# Minibinder variants against an Aliivibrio HEPN protein

The target was a HEPN AbiU2-like domain-containing protein from Aliivibrio.

Target sequence: MSLLNGPLDNHENYLNYITLENCFDYFGLVESQRKQKSLDLAENYHRLRLFLNAMESMNIVLDYFFHEQKEQQGWNDSQRDLILDRIKRKHPALYDLDKLLNTYKRVEHRDMKALVATDLQETVVSICAIKQKIEIDFNSTKDERIISEAFDFWFEYNKDPDINTLLP

Starting binder sequence: MEELRKLFKEFLEAFREGKDIEEPKKIFLKLLSVIDGFPDMTRFLKRVFSYFENKYKKKKKKKKKK

Modelled complex:
């Protein structure tokens, strides 16, 4: 990948050129499917793939933010998980996004109770089909809420950036 | 007619080419007129437009400062 040390070296470039593209791909697909009475299995997996792409790239924005701030803040790579976890715990929009993604990534974690901290539980169950079912049926309005709230966080932060508002 | 996805791409490209806010604003308003029954998508689109609008204003301030 020729962009590792170039135009994707800050969180705003990642948000603008990667995350927003994925978000609009997802919203475009959802709109094109809106008037269908039902989606077949392939169509459901297509929607799920684009939804996961949007969420994952939105979640990665924080990783780029960490690397962007690392030298100025005196952080090292061993502190990354702790620092990112503390930021997420302070900001529900980032926390909810991360918990939903971890549900999909945790093949060994079959308990939805980890998502109890939000009113996203019904949406997550619909989207994830995570336990032992492959039937995917989700409410696109609730999907958009997860994405839009994470974007709202970055929008508000970048209006007048102050890292003290992110850190506990 | 025009696919919503195509309009989203034109919207992003217009901002990235960034000579003024008027062309992206025209596409933004067209997008709002096409989106139906999606309050969270409408909210998201409005926020994205505001984000880019703020970046454009900051760009103008830097130009005047120089």
């Amino acid at each position: 990948m020729s962009l590792l040390n170039g135009p994707l070296d800050n969180h705003e470039n990642y948000l603008n050129y990667i995350t927003l593209e994925n978000c609009f791909d997802y919203f475009g697909l959802v709109e094109s499917q809106r008037k269908q009475k039902s989606l077949d299995l392939a169509e459901n997996y297509h929607r799920l793939r684009l939804f996961l792409n949007a969420m994952e790239s939105m979640n990665i924005v924080l990783d780029y933010f960490f690397h962007e701030q690392k030298e100025q803040q005196g952080w090292n790579d061993s502190q990354r998980d702790l620092i990112l976890d503390r930021i997420k715990r302070k900001h529900p929009a980032l926390y909810d996004l991360d918990k939903l993604l971890n549900t999909y990534k945790r093949v060994e974690h079959r308990d939805m109770k980890a998502l109890v901290a939000t009113d996203l539980q019904e949406t997550v169950v619909s989207i994830c089909a995570i336990k032992q079912k492959i039937e995917i049926d989700f409410n696109s309005t609730k999907d958009e809420r997860i994405i839009s709230e994470a974007f709202d966080f970055w929008f508000e932060y970048n209006k007048d950036p102050d890292i003290n508002t992110l850190l506990p | 007619m025009e696919e919503l996805r195509k309009l989203f791409k034109e919207f992003l490209e217009a901002f990235r080419e960034g000579k003024d806010i008027e062309e992206p604003k025209k596409i933004f308003l067209k997008l709002l007129s096409v989106i139906d029954g999606f309050p969270d998508m409408t909210r998201f689109l409005k926020r994205v437009f505001s984000y880019f609008e703020n970046k454009y204003k900051k760009k103008k301030k830097k130009k005047k400062k120089k």

All structures and binding effects described here came from prediction, not from laboratory measurement.

## Variant 1: L12E

The binder replacement L12E was predicted to be strongly deleterious relative to the starting design, the initial reference. Leu12, in the first helix, had rested against the target's Leu20, Glu21 and Phe24. The variant could not be placed reliably, perhaps because its new carboxylate would repel Glu21.

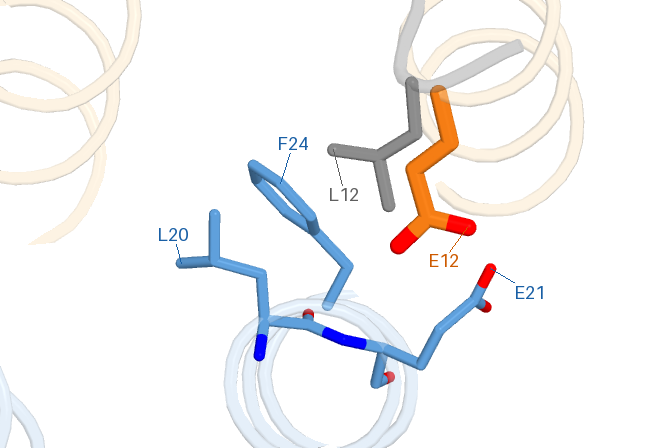
L12E overlaid on the reference pose near Leu20, Glu21 and Phe24, with the old side chain gray, the new one orange and target residues blue. Dashes in these pictures mark polar contacts in a single prediction; the description keeps to bonds found in a majority of the models.

## Variant 2: L4F and F44Y

With L4F and F44Y, the modelled interface deteriorated sharply. Leu4 had touched the target's Glu31, while Phe44, in the binder's third helix, had sat among target Cys23, Phe24, Phe27, Ser148 and Phe151. A hydroxyl might fit poorly in that largely nonpolar pocket, but no dependable pose emerged, and either replacement could have been responsible.

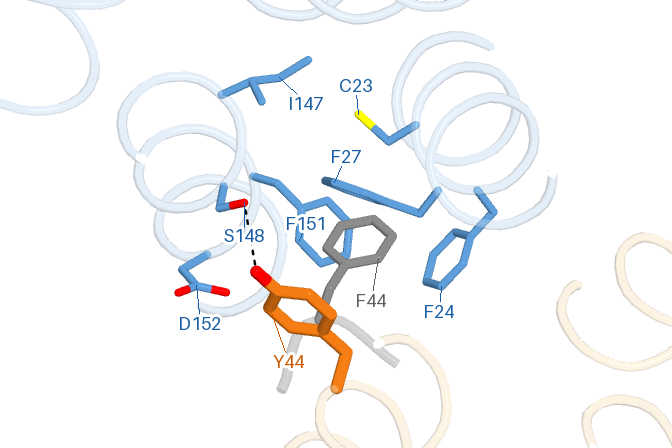
F44Y with target residues including Cys23, Phe24, Phe27 and Phe151.

## Variant 3: F11V and F44H

Combining F11V and F44H made the design much less likely to bind, by the model. Both phenylalanines had contacted the target's Phe24. Valine offered less reach and histidine more polarity, so either could have undermined the hydrophobic packing; the pose was too uncertain to tell.

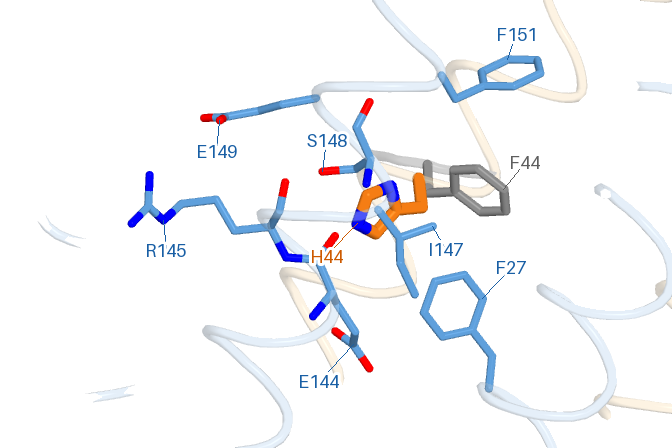
F44H overlaid on the reference pose near target Phe27, Ser148 and Phe151.

## Variant 4: V48A

Predicted affinity decreased with V48A, and the binder's placement became uncertain. Val48, one helical turn beyond Phe44, had met the target's Leu20, Phe24 and Phe151. Removing two methyl groups probably left that space underfilled.

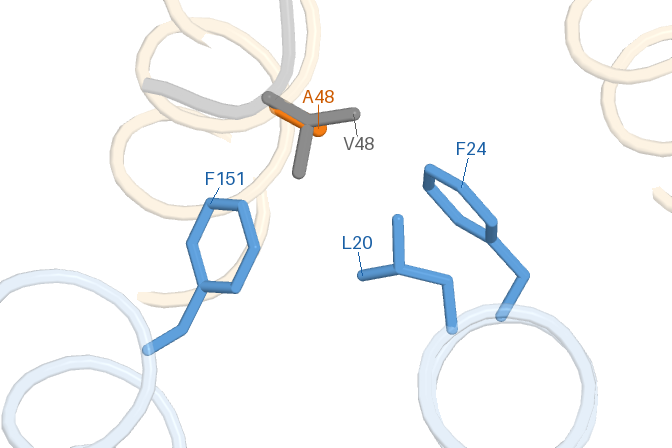
V48A with target Leu20, Phe24 and Phe151.

## Variant 5: D40S and V48L

D40S with V48L had a large negative predicted effect. Asp40 had lain against the target's Glu144, and Val48 against its hydrophobic patch. Without a credible complex, the effects of removing a charge at one site and adding bulk at the other could not be separated.

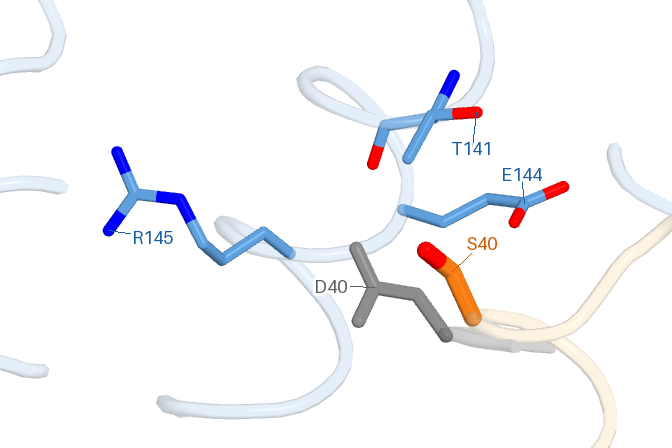
D40S overlaid on the reference pose near target Thr141, Glu144 and Arg145.

## Variant 6: F8M and F44V

The pair F8M and F44V was predicted to be highly deleterious and gave no trustworthy pose. Phe8 had covered the target's Phe24 and Gly28, and Phe44 had filled the nearby pocket. Flexible methionine and short valine may have been poor substitutes for two broad rings.

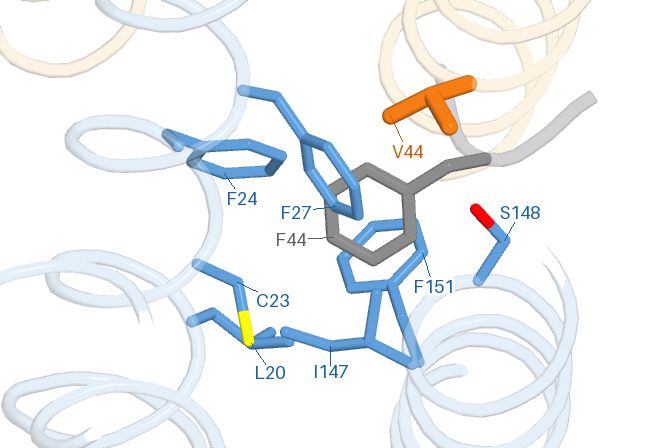
F44V with target residues including Cys23, Phe24, Phe27 and Phe151.

## Variant 7: D40S

With D40S alone, the modelled interface improved, and this variant became the reference. Where aspartate had merely touched the target's Glu144, serine hydrogen-bonded to it, contacted Phe27 and made a backbone hydrogen bond to Glu31. These bonds plausibly explained the gain, although the pose also shifted: binder Leu4 and Arg5 reached target Phe24 as Phe11 left it. In hindsight, V48L was the likely liability in variant 5.

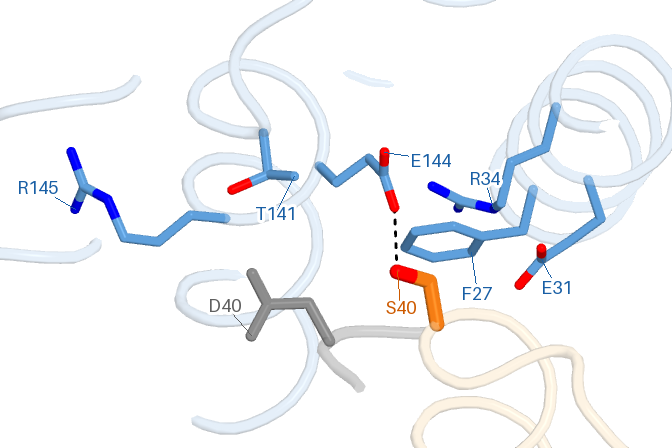
D40S with target residues including Phe27, Glu31 and Glu144.

## Variant 8: F8L and S40G

Predicted affinity decreased steeply with F8L and S40G. In the new reference, Phe8 had leaned on the target's Leu20 and Phe24. Leucine reduced that nonpolar surface, while glycine removed the hydroxyl that bonded to target Glu144. Either loss might explain why no convincing pose was found.

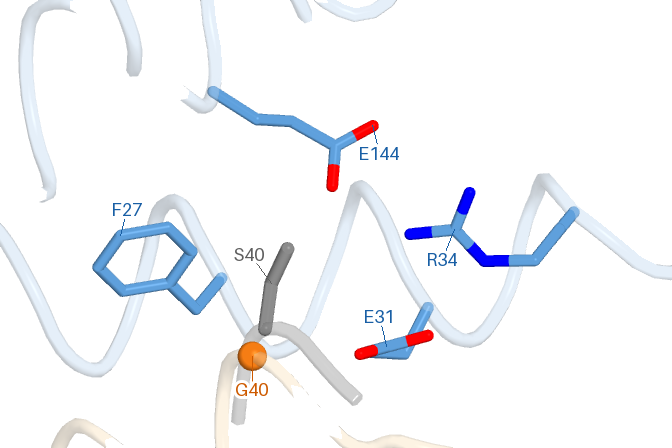
S40G overlaid on the reference pose near target Phe27, Glu31, Arg34 and Glu144.

## Variant 9: V48I and S50N

V48I and S50N left the binder far less likely to bind, by the model, with its position unresolved. Val48 had touched the target's Leu20 and Phe151, and Ser50 had hydrogen-bonded to target Lys159. Alongside the alanine and leucine results, this suggested a close size requirement at position 48, though asparagine may have contributed.

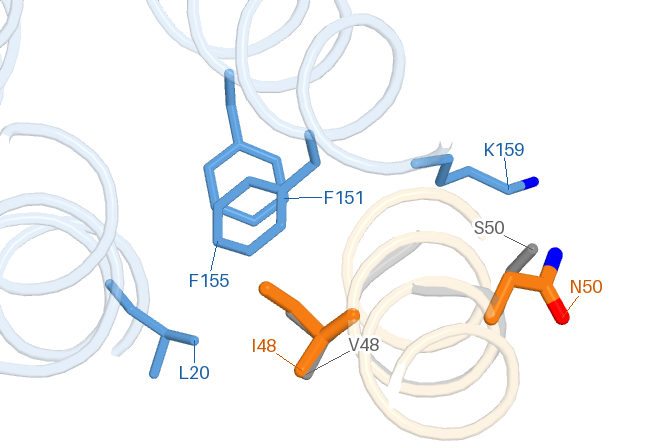
V48I and S50N overlaid on the reference pose near target Leu20, Phe151, Phe155 and Lys159.

## Variant 10: S40E and K58V

Together, S40E and K58V were predicted to be roughly neutral, and the reference was kept. Glu40 gave up serine's hydrogen bonds but formed one to the target's Ser148, lying along Glu144 and Arg145. Val58 lost lysine's bond to the backbone of target Lys159. The new bond and rearranged contacts on the binder's first helix may have offset these losses.

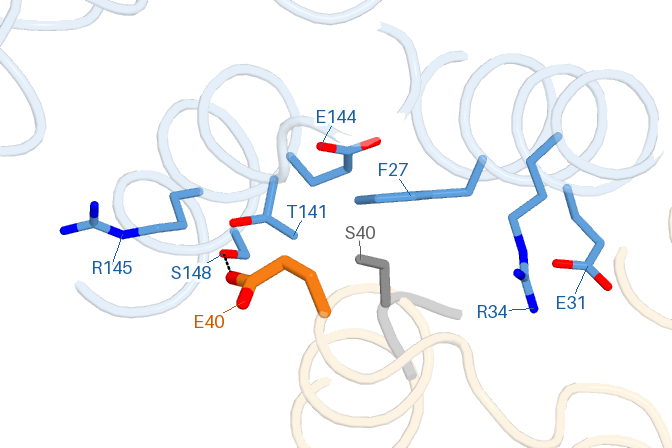
S40E with target residues including Glu144, Arg145 and Ser148.

## Variant 11: S50E

The predicted effect of S50E was negative. Serine's hydrogen bond to the target's Lys159 disappeared, and glutamate found no lasting partner, despite the opposite charge nearby. Contacts also changed elsewhere, but the short hydroxyl side chain seemed to suit this spot better.

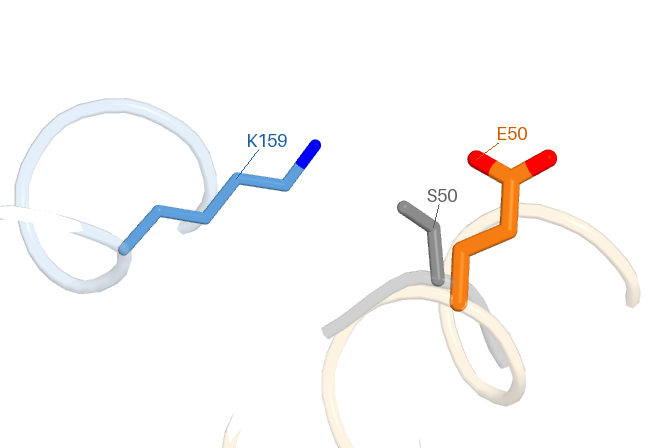
S50E with target Lys159.

## Variant 12: R16E and R47V

The modelled interface deteriorated severely with R16E and R47V, leaving no reliable pose. Arg16 had formed a salt bridge with the target's Glu21 and a hydrogen bond to its Asn16 backbone. Arg47 had paired with target Asp152 and Glu156 while lying across Phe151 and Phe155. Losing charge complementarity at either acidic site could have been costly.

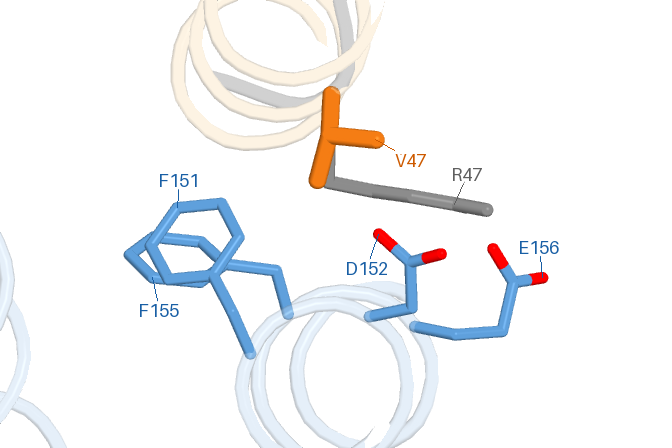
R47V overlaid on the reference pose near target Phe151, Asp152, Phe155 and Glu156.

## Variant 13: F38M and K63E

F38M with K63E was predicted to be beneficial, and both were carried forward. In the loop before the third helix, Met38 kept phenylalanine's contact with the target's Glu31 but dropped that with Lys35. Position 63 had no persistent target contact before or after. Binder Met1 and Pro39 newly reached target Phe24 and Arg34, respectively, but the contacts did not clearly explain the gain.

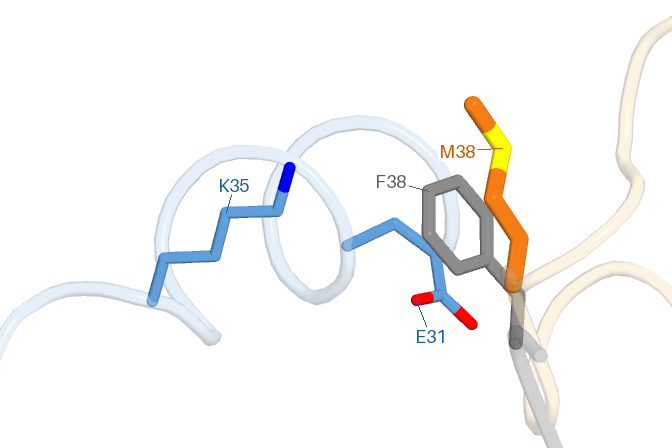
F38M with target Glu31 and Lys35.

## Variant 14: F44Y

On its own, F44Y greatly decreased predicted affinity and left the pose undetermined. Phe44 had been surrounded by the target's Leu20, Cys23, Phe24, Phe27 and Phe151. Tyrosine added only a hydroxyl, so the pocket probably lacked room or a polar partner for it. This could also have accounted for variant 2.

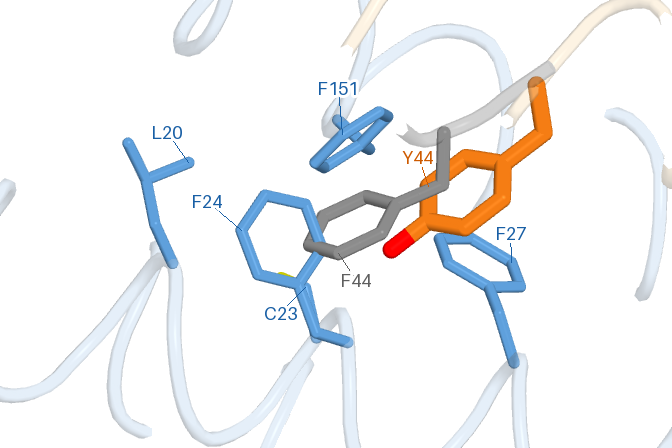
F44Y with target Leu20, Cys23, Phe24, Phe27 and Phe151.

## Variant 15: R5K and L12K

R5K and L12K had a positive predicted effect and gave the next reference. Lys5 stayed against the target's Phe24 but lost arginine's salt bridge to Asp25. Lys12 exchanged leucine's contact with target Leu20 for a salt bridge to Glu21. Neither replacement was tested alone, but the contrast with L12E suggested that the sign of the charge at position 12 mattered.

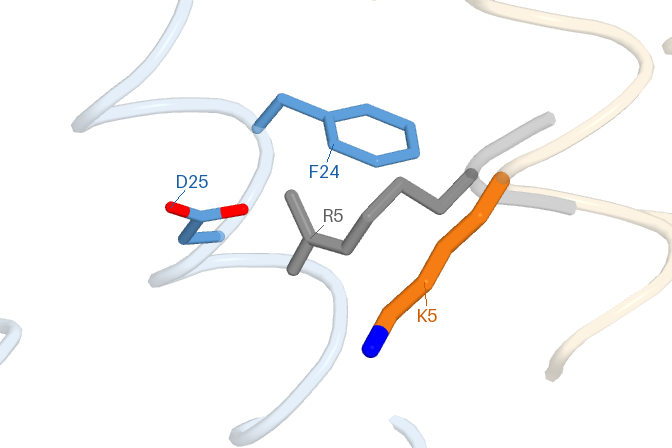
R5K with target Phe24 and Asp25.

## Variant 16: S40A and M41L

With S40A and M41L, the design was much less likely to bind, by the model. Ala40 kept the backbone bond to the target's Glu31 but lost the Glu144 hydrogen bond and the Phe27 contact. Leu41 preserved methionine's contacts with target Phe24, Phe27 and Glu31. Despite some new contacts on the first helix, binder Arg16 lost its bond to target Asn16, and Arg43 its salt bridge to Asp152. The missing hydroxyl was a plausible cause, though leucine could not be excluded.

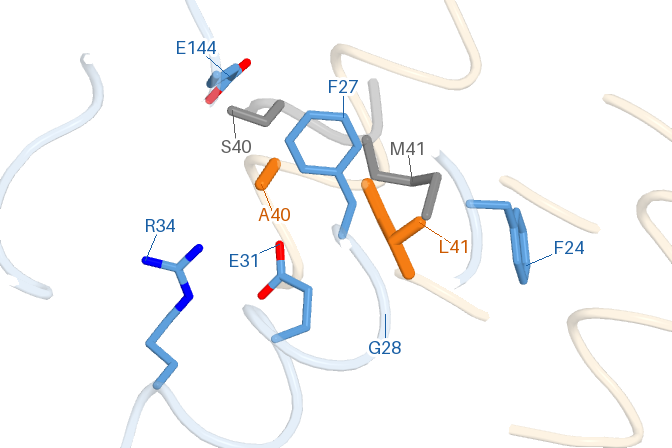
M41L and S40A with target residues including Phe24, Phe27, Glu31 and Glu144.

## Variant 17: P39L and S40A

P39L with S40A was predicted to be strongly deleterious, and no credible placement was obtained. Pro39, at the start of the third helix, had touched the target's Arg34. Alanine again removed the hydroxyl at position 40, but losing proline's rigidity could also have disturbed this region.

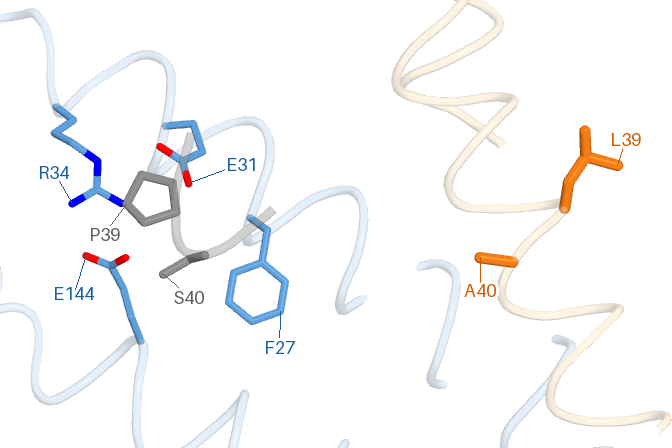
S40A and P39L overlaid on the reference pose near target Phe27, Glu31, Arg34 and Glu144.

## What the predictions favored

Variant 15 was the best design, carrying R5K, L12K, F38M, D40S and K63E. Its interface was confidently modelled, and it was predicted to bind far better than the start.

Final binder sequence: MEELKKLFKEFKEAFREGKDIEEPKKIFLKLLSVIDGMPSMTRFLKRVFSYFENKYKKKKKKEKKK

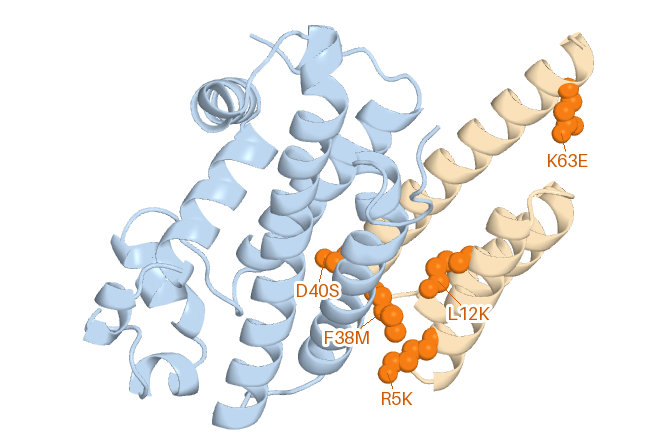
The final complex, with the target pale blue, the binder pale orange and side chains differing from the start as orange spheres.

The predictions favored a closely fitted nonpolar core, with binder Phe8, Met41, Phe44 and Val48 covering the target's Leu20, Phe24, Phe27 and Phe151. The clearest preferences were phenylalanine at 44 and valine at 48.

Around that core, they favored small hydrogen-bonding side chains: binder Ser40 facing target Glu144, and Ser50 facing Lys159. Positive charges complemented the acidic rim, with binder Lys12 at target Glu21, and Arg43 and Arg47 at Asp152. Binder Arg16 and Tyr51 added hydrogen bonds to target Asn16, though their individual contributions were not tested.

The model argued against tyrosine at 44, alanine at 48 and glutamate at 12 or 50. Paired replacements also cautioned, less directly, against enlarging residue 48, placing glycine or alanine at 40, and removing the arginines at 16 and 47.